# Side-chain edits in an antibody Fv against V-type ATP synthase subunit F

The target was V-type ATP synthase subunit F from Bacillota.

Target sequence: MPKYKIAVIGDKDSILGFKTIGVDTYPVTSSEEALAVLKKLAASDCGVIFLTEELAGELEDVVNELNKRFLPAVVLIPNSKGTLGIGIDQIKKNVEKAIGADILFRKEG

Starting Fv, numbered sequentially along each chain: VH: QVQLVQSGAEVKKPGSSVKVSCKASGGTDEFVRFHWVRQAPGQGLEYLGYIRLRSLSTNYNEKFKGRVTITADKSTSTAYMELSSLRSEDTAVYYCARRPPFDSPRSTEYWGQGTMVTVSS VL: DVVMTQSPLSLPVTLGQPASISCRSSQSLLRYYNSYQLYWFQQRPGQSPRRLIYKASNRDSGVPDRFSGSGSGTDFTLKISRVEAEDVGVYYCMQSKKFPETFGQGTKLEIK

Predicted starting complex, target first:
């Protein structure tokens, strides 16, 4: 079983479907709420945090700072009503690469 | 409230170095950035670079790359800017500024009082 | 570097009258999500700069509502609806879209 959690932060409509694939969902209504959740998850055993693009833009400095470390990986996803050029297939591809390579090889210690 | 207190004025000779400190009190958010900006007498503002407090990663204006070094001490929430190979045109007030992790109606940018650095022969 | 051009550079204003300061960038300041990375600062005589407006149109904490920012793309404006004595100083626009951050030349506001 993976040692790390996978989470998603965003508006309810954008993140609704992630719960069915084992991703912890954190619906938020503001960048301030998103920041509080990001800080909590960064201090936890979370390995991947999905963040909707609109919130990521407001929190760009925080996202860049978190991604300086290998974990957690903060990965952008489109909002349900818009996109900033990141396709769902590319998001899934990036997640699979990060989880597969990191979790498997890091556990050998 | 956050206060930024900078080190005192300095008089330097050309070719020497100066290191200015900027201590933040009243805040503990590690996701802030410290920025350095200078202002020559009677002139506008000129950006030097920044340091991220959490990771200590830096970025420098290419105009000053090779002469400027920005560091920080997380435990004291203090940023430092060192400028080497000083020239008379480096005479300026040097400001530090601390930016919040994101802009909002309840957040603001804090500025130090400025540090006058005079370079004279 | 992104060049920021302010006009006017000197702005004498009668107390109680409106003031308007223009800032033009050499390239669009638009980032993701319709966010313009344009900021306005006030520097009162003998003081450190103070941020007034962030992301083109948002007033910073504690900034009086007589200050407003507007604009898009490459053209931005700071307006003061009724100039007060404490508004004397130099105003700078700044862009934060492309490193390094760059400032306009400044606009010196004076009461005539």
């Amino acid at each position: 079983m993976p040692k790390y959690k996978i989470a998603v932060i965003g508006d309810k409509d954008s993140i609704l479907g992630f719960k069915t694939i084992g991703v912890d969902t954190y619906p938020v209504t503001s960048s301030e709420e998103a920041l509080a959740v990001l800080k909590k998850l960064a201090a936890s055993d979370c390995g991947v945090i999905f963040l909707t693009e609109e919130l990521a833009g407001e929190l760009e400095d925080v996202v860049n700072e978190l991604n300086k470390r290998f974990l957690p990986a903060v990965v952008l996803i489109p909002n349900s009503k818009g996109t900033l050029g990141i396709g769902i297939d590319q998001i899934k591809k990036n997640v699979e690469k990060a989880i597969g390579a990191d979790i498997l090889f890091r556990k050998e210690g | 409230q956050v206060q930024l207190v900078q080190s005192g004025a300095e008089v330097k000779k050309p070719g020497s170095s100066v290191k200015v400190s900027c201590k933040a009190s009243g805040g503990t958010d590690e996701f802030v950035r410290f920025h350095w900006v200078r202002q020559a007498p009677g002139q506008g503002l000129e950006y030097l670079g920044y340091i991220r407090l959490r990771s200590l990663s830096t970025n420098y204006n290419e105009k000053f790359k090779g002469r400027v070094t920005i560091t920080a001490d997380k435990s004291t929430s203090t940023a430092y800017m060192e400028l080497s190979s000083l020239r008379s045109e480096d005479t300026a007030v040097y400001y530090c500024a601390r930016r919040p992790p994101f802009d909002s109606p309840r957040s603001t940018e804090y500025w130090g009082q400025g540090t006058m650095v005079t370079v004279s022969s | 570097d992104v060049v920021m051009t302010q006009s006017p550079l000197s702005l004498p204003v009668t107390l109680g009258q409106p003031a308007s300061i223009s800032c033009r960038s050499s390239q669009s300041l638009l980032r993701y999500y319709n966010s313009y990375q344009l900021y306005w600062f006030q520097q009162r005589p003998g003081q450190s700069p103070r941020r007034l407006i962030y992301k083109a149109s948002n007033r910073d904490s504690g900034v009086p509502d007589r200050f407003s920012g507007s604009g898009s793309g490459t053209d931005f404006t700071l307006k003061i609806s009724r100039v007060e004595a404490e508004d004397v100083g130099v105003y700078y626009c700044m862009q934060s879209k492309k490193f390094p951050e760059t400032f306009g030349q400044g606009t010196k506001l004076e009461i005539k």

All structures and outcomes described here were computed, and none was measured in an experiment.

Mutant 1. With VH P101L, in CDR-H3, the binder was predicted to hold the target more firmly. The proline had only grazed target L35, D61 and V62, whereas the leucine packed against D61, V62 and E65, and its neighbour VH F102 gained contact with target E58. The longer nonpolar side chain probably covered this helical surface better, outweighing the loss of the salt bridges from VH R52 to target D61 and E65. This mutant became the parent sequence.

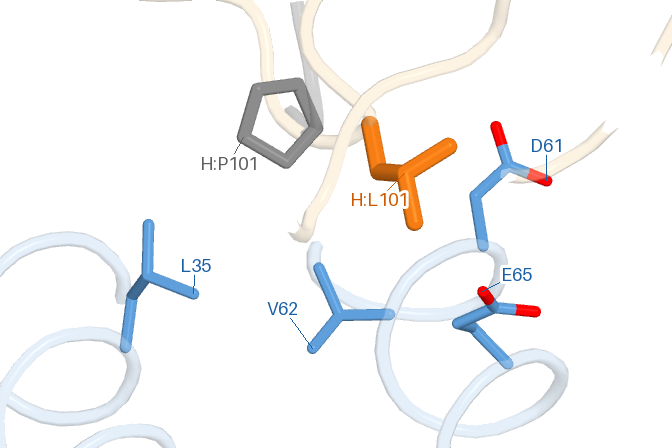
VH P101L beside target L35, D61, V62 and E65, with the old side chain in gray, the new one in orange and target residues in blue. Here and below, any dashes link polar atoms that lie close in one sampled model; the text goes by what most predictions agree on, which may be fewer bonds.

Mutant 2. In the case of VH F102M, also in CDR-H3, affinity was expected to stay put. Methionine lay against the same target residues as phenylalanine had: S31, E32, L35, E58 and L59. This suggested that the patch could be covered by a flexible hydrophobic chain as well as by an aromatic ring. The parent sequence was kept.

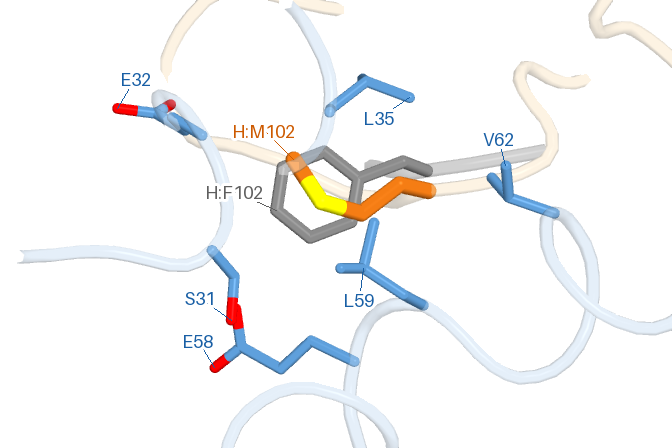
VH F102M among target S31, E32, L35, E58 and L59.

Mutant 3. After VH R54L, in CDR-H2, the computed affinity was about the same. The arginine had made backbone hydrogen bonds with target E65 and R69, but had also placed its positive charge near that of R69. Leucine rested on target E65, L66 and R69, while VH R52 recovered its salt bridges. Lost hydrogen bonds may have been offset by these contacts and by reduced repulsion. The edit was not carried forward at this step.

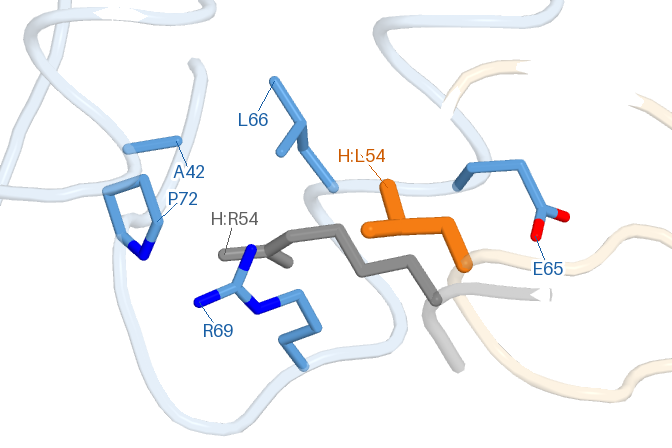
VH R54L next to target E65, L66 and R69.

Mutant 4. When VH R54N and VH F102R were made together, predicted binding was far poorer. The complex could not be modelled reliably, so the new contacts were unknown. Arginine at VH 102 would have brought a charge against target L35 and L59, where phenylalanine had supplied a nonpolar surface. That was a plausible cause, although the two edits were not separated. Neither was retained.

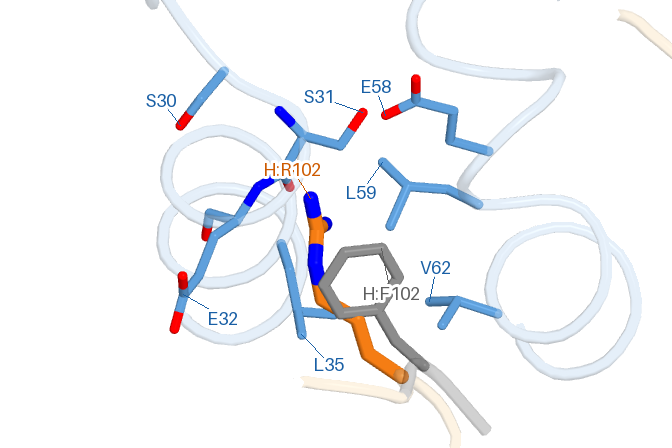
VH F102R, overlaid on the pose of the parent sequence, near target S31, E32, L35, E58 and L59.

Mutant 5. For VH R54Q with VH S55Y, both in CDR-H2, predicted affinity was severely compromised. No dependable binding geometry emerged. In the parent sequence, the small VH S55 had hydrogen-bonded to target E65 and sat against K68. A tyrosine ring might have crowded that spot and broken those bonds, but this pair alone could not show which edit was responsible. The parent sequence stood.

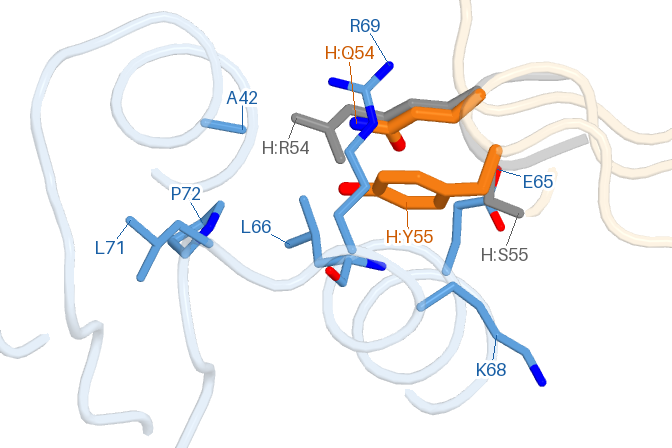
VH R54Q and S55Y, placed on the pose of the parent sequence, with target E65, L66, K68 and R69.

Mutant 6. With VH D29Y, in CDR-H1, the binder was predicted to hold the target far less firmly. The aspartate had formed a salt bridge with target K39, which a neutral tyrosine could not replace. Because the mutant's placement on the target was uncertain, lost charge could not be distinguished from added bulk, but the large effect belonged to this single edit. Aspartate was kept.

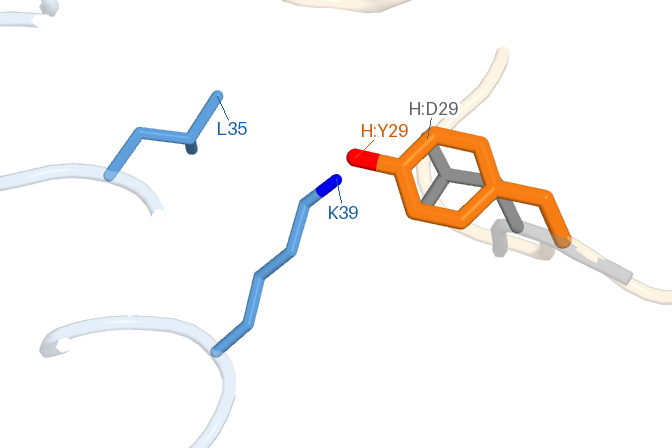
VH D29Y, superimposed on the pose of the parent sequence, beside target L35 and K39.

Mutant 7. In the case of VH R54Q alone, affinity was expected to remain roughly level. Glutamine packed against and hydrogen-bonded to target E65 and R69 without the arginine's like charge. VH R52 regained its salt bridges, while VH F31 lost contact with target V62. The tolerance of glutamine pointed to VH S55Y, alone or in combination, as the source of the loss in mutant 5. The parent sequence did not change.

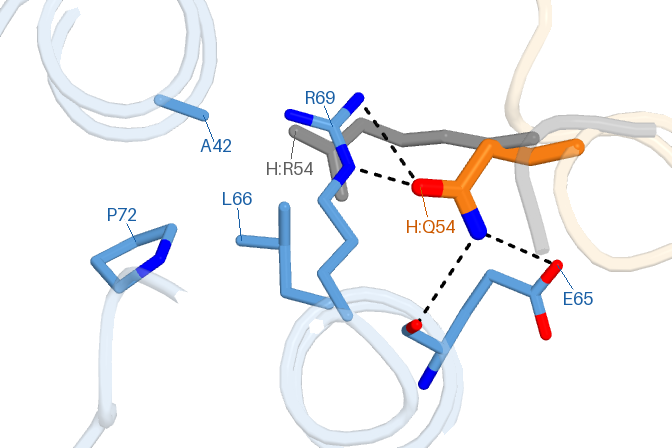
VH R54Q alongside target E65, L66 and R69.

Mutant 8. After VH R54L and the CDR-L1 edit VL Y32N, the computed affinity was higher. Leucine again lay on target E65, L66 and R69, with the VH R52 salt bridges restored and VH S57 hydrogen-bonded to target E65. At VL 32, tyrosine had packed against target G57 and E60, whereas asparagine scarcely reached E60. Since the leucine alone had been neutral, the VL edit appeared to tip the balance in this background, though its reduced contact did not explain why. Both edits entered the parent sequence.

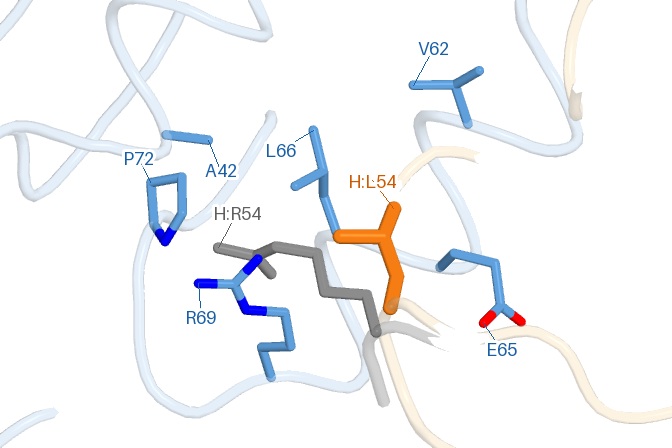
VH R54L with target V62, E65, L66 and R69.

Mutant 9. When VH L54S was combined with the reversion VL N32Y, predicted binding was poorer. Serine made a hydrogen bond to target R69 but gave up the leucine's packing across E65, L66 and R69, and VH S57 lost its bond to target E65. The restored tyrosine touched target G57 and hydrogen-bonded to E60. Thinner packing at VH 54 may have contributed, but either edit could have carried the cost. Both were set aside.

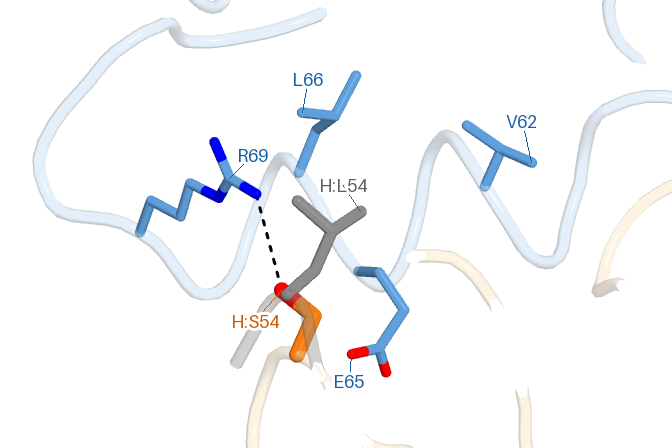
VH L54S near target V62, E65, L66 and R69.

Mutant 10. For VH L54D with VH L101V, predicted affinity was greatly reduced. There was no trustworthy model of the new contacts. Aspartate might have paired with target R69, but it would also have put a charge beside L66 and the acidic E65. Valine, being shorter than leucine, might have fallen short of target V62 and E65. Their separate effects were unknown, and both leucines stayed.

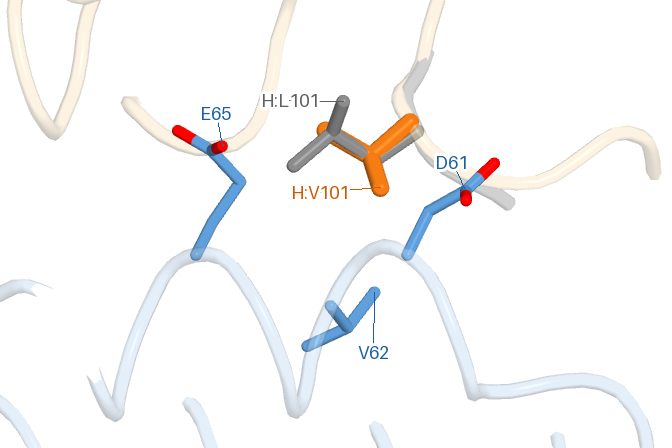
VH L101V, overlaid on the pose of the parent sequence, facing target D61, V62 and E65.

Mutant 11. With VH F31N in CDR-H1 and VH S104R in CDR-H3, the binder was predicted to grip the target much more weakly. The phenylalanine had packed against target K39, V62 and L66, a surface that a small polar asparagine would probably cover poorly. The serine had hydrogen-bonded to target E32, where arginine offered a complementary charge but much more bulk. The mutant could not be placed with confidence, and neither edit could be singled out. The parent sequence was retained.

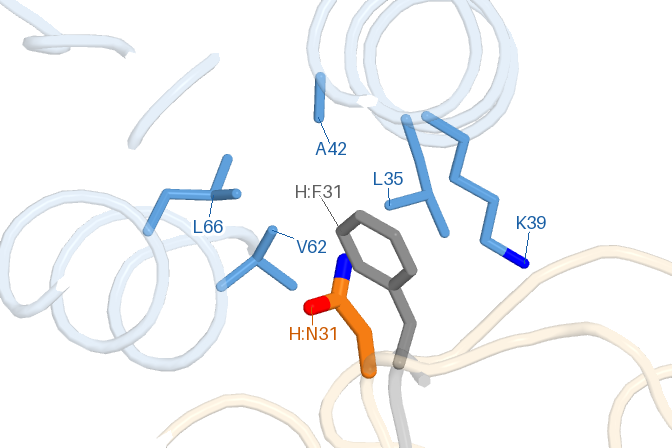
VH F31N, set on the pose of the parent sequence, among target L35, K39, V62 and L66.

Mutant 12. In the case of VH L101Y with the CDR-L1 edit VL R31Y, affinity was expected to fall sharply. Tyrosine at VH 101 kept the packing against target V62 and E65 and added a hydrogen bond to E65, although VH S57 lost its own. Tyrosine at VL 31 replaced salt bridges to target E60 and D61 with a hydrogen bond to E60. Lost charge pairing was the most visible explanation, but a cost from the larger ring at VH 101 could not be excluded. Neither edit was kept.

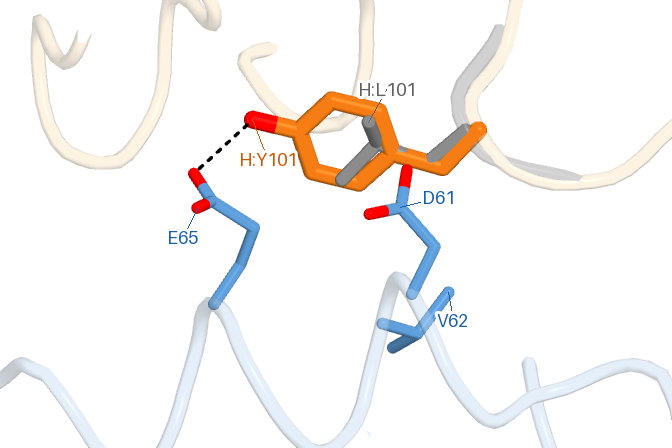
VH L101Y against target D61, V62 and E65.

Mutant 13. After VH R52S, in CDR-H2, and VH F102M, the computed affinity was higher. The arginine had formed salt bridges with target D61 and E65 but had stood close to the positive K68. Serine hydrogen-bonded to and packed against E65, while VH R33 took up a salt bridge to that glutamate and VH S57 settled against target K68. Methionine preserved the phenylalanine's contacts. As it had been neutral in an earlier background, the serine was the likelier contributor, perhaps by easing repulsion and crowding, though it was not tested alone. Both edits joined the parent sequence.

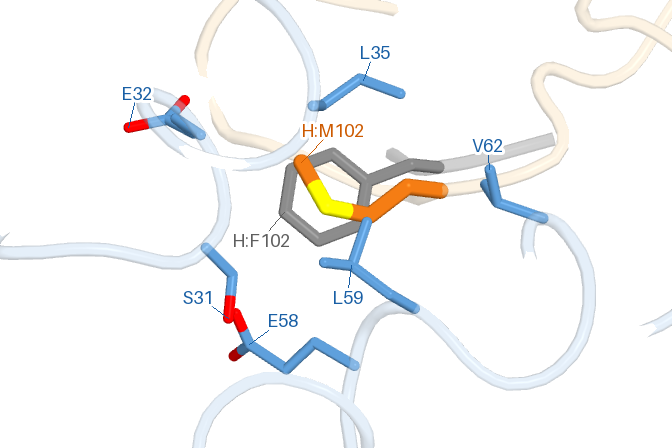
VH F102M beside target S31, E32, L35, E58 and L59.

Mutant 14. When VL N32Y was made alone, predicted binding was comparable. Tyrosine packed against target E60, which asparagine had only brushed, yet the added contact brought no clear benefit. The apparent advantage of asparagine in mutant 8 therefore seemed to depend on the surrounding sequence. Asparagine remained.

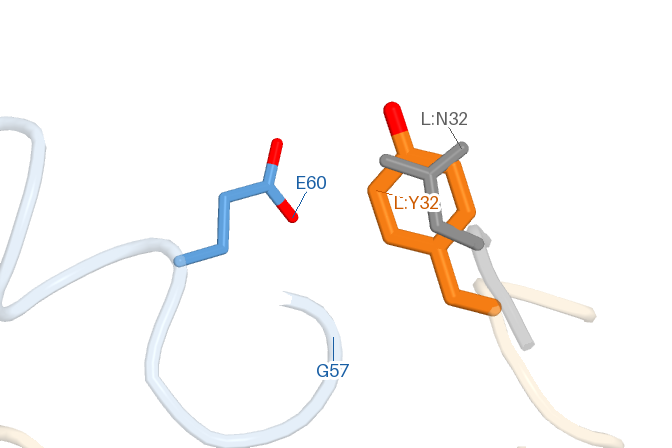
VL N32Y next to target G57 and E60.

The best design overall was mutant 13, which was predicted to bind far better than the starting Fv. It carried VH R52S, R54L, P101L and F102M together with VL Y32N.

Final sequence: VH: QVQLVQSGAEVKKPGSSVKVSCKASGGTDEFVRFHWVRQAPGQGLEYLGYISLLSLSTNYNEKFKGRVTITADKSTSTAYMELSSLRSEDTAVYYCARRPLMDSPRSTEYWGQGTMVTVSS VL: DVVMTQSPLSLPVTLGQPASISCRSSQSLLRNYNSYQLYWFQQRPGQSPRRLIYKASNRDSGVPDRFSGSGSGTDFTLKISRVEAEDVGVYYCMQSKKFPETFGQGTKLEIK

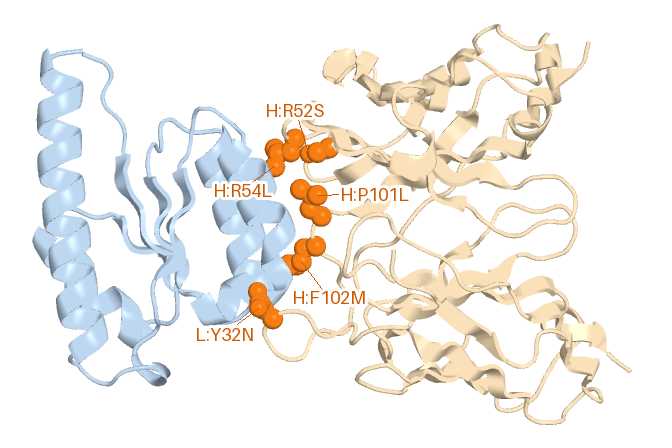
The whole final complex, with the target in pale blue, the binder in pale orange and the side chains that differ from the start as orange spheres.

The predictions favored a binder that laid nonpolar side chains along the target's helices. VH F31 covered target K39, V62 and L66, VH L101 covered target D61, V62 and E65, and either methionine or phenylalanine at VH 102 covered target L35 and L59. Complementary charges accompanied this packing: VH D29 paired with target K39, while VH R33, VH R106 and VL R31 met the acidic target residues E32, E60, D61 and E65. Small hydrogen-bonding serines at VH 52, 55 and 57 suited the surface around target E65 and K68. VH 54 was more permissive, accepting leucine, glutamine or arginine, and the preference at VL 32 depended on context.

The predictions disfavored tyrosine in place of the acid at VH 29 and, most likely, bulk at VH 55. On the weaker evidence of paired edits, they also argued against polar or charged residues at VH 31 and 102, shortening the leucines at VH 54 and 101, and removing the positive charge at VL 31.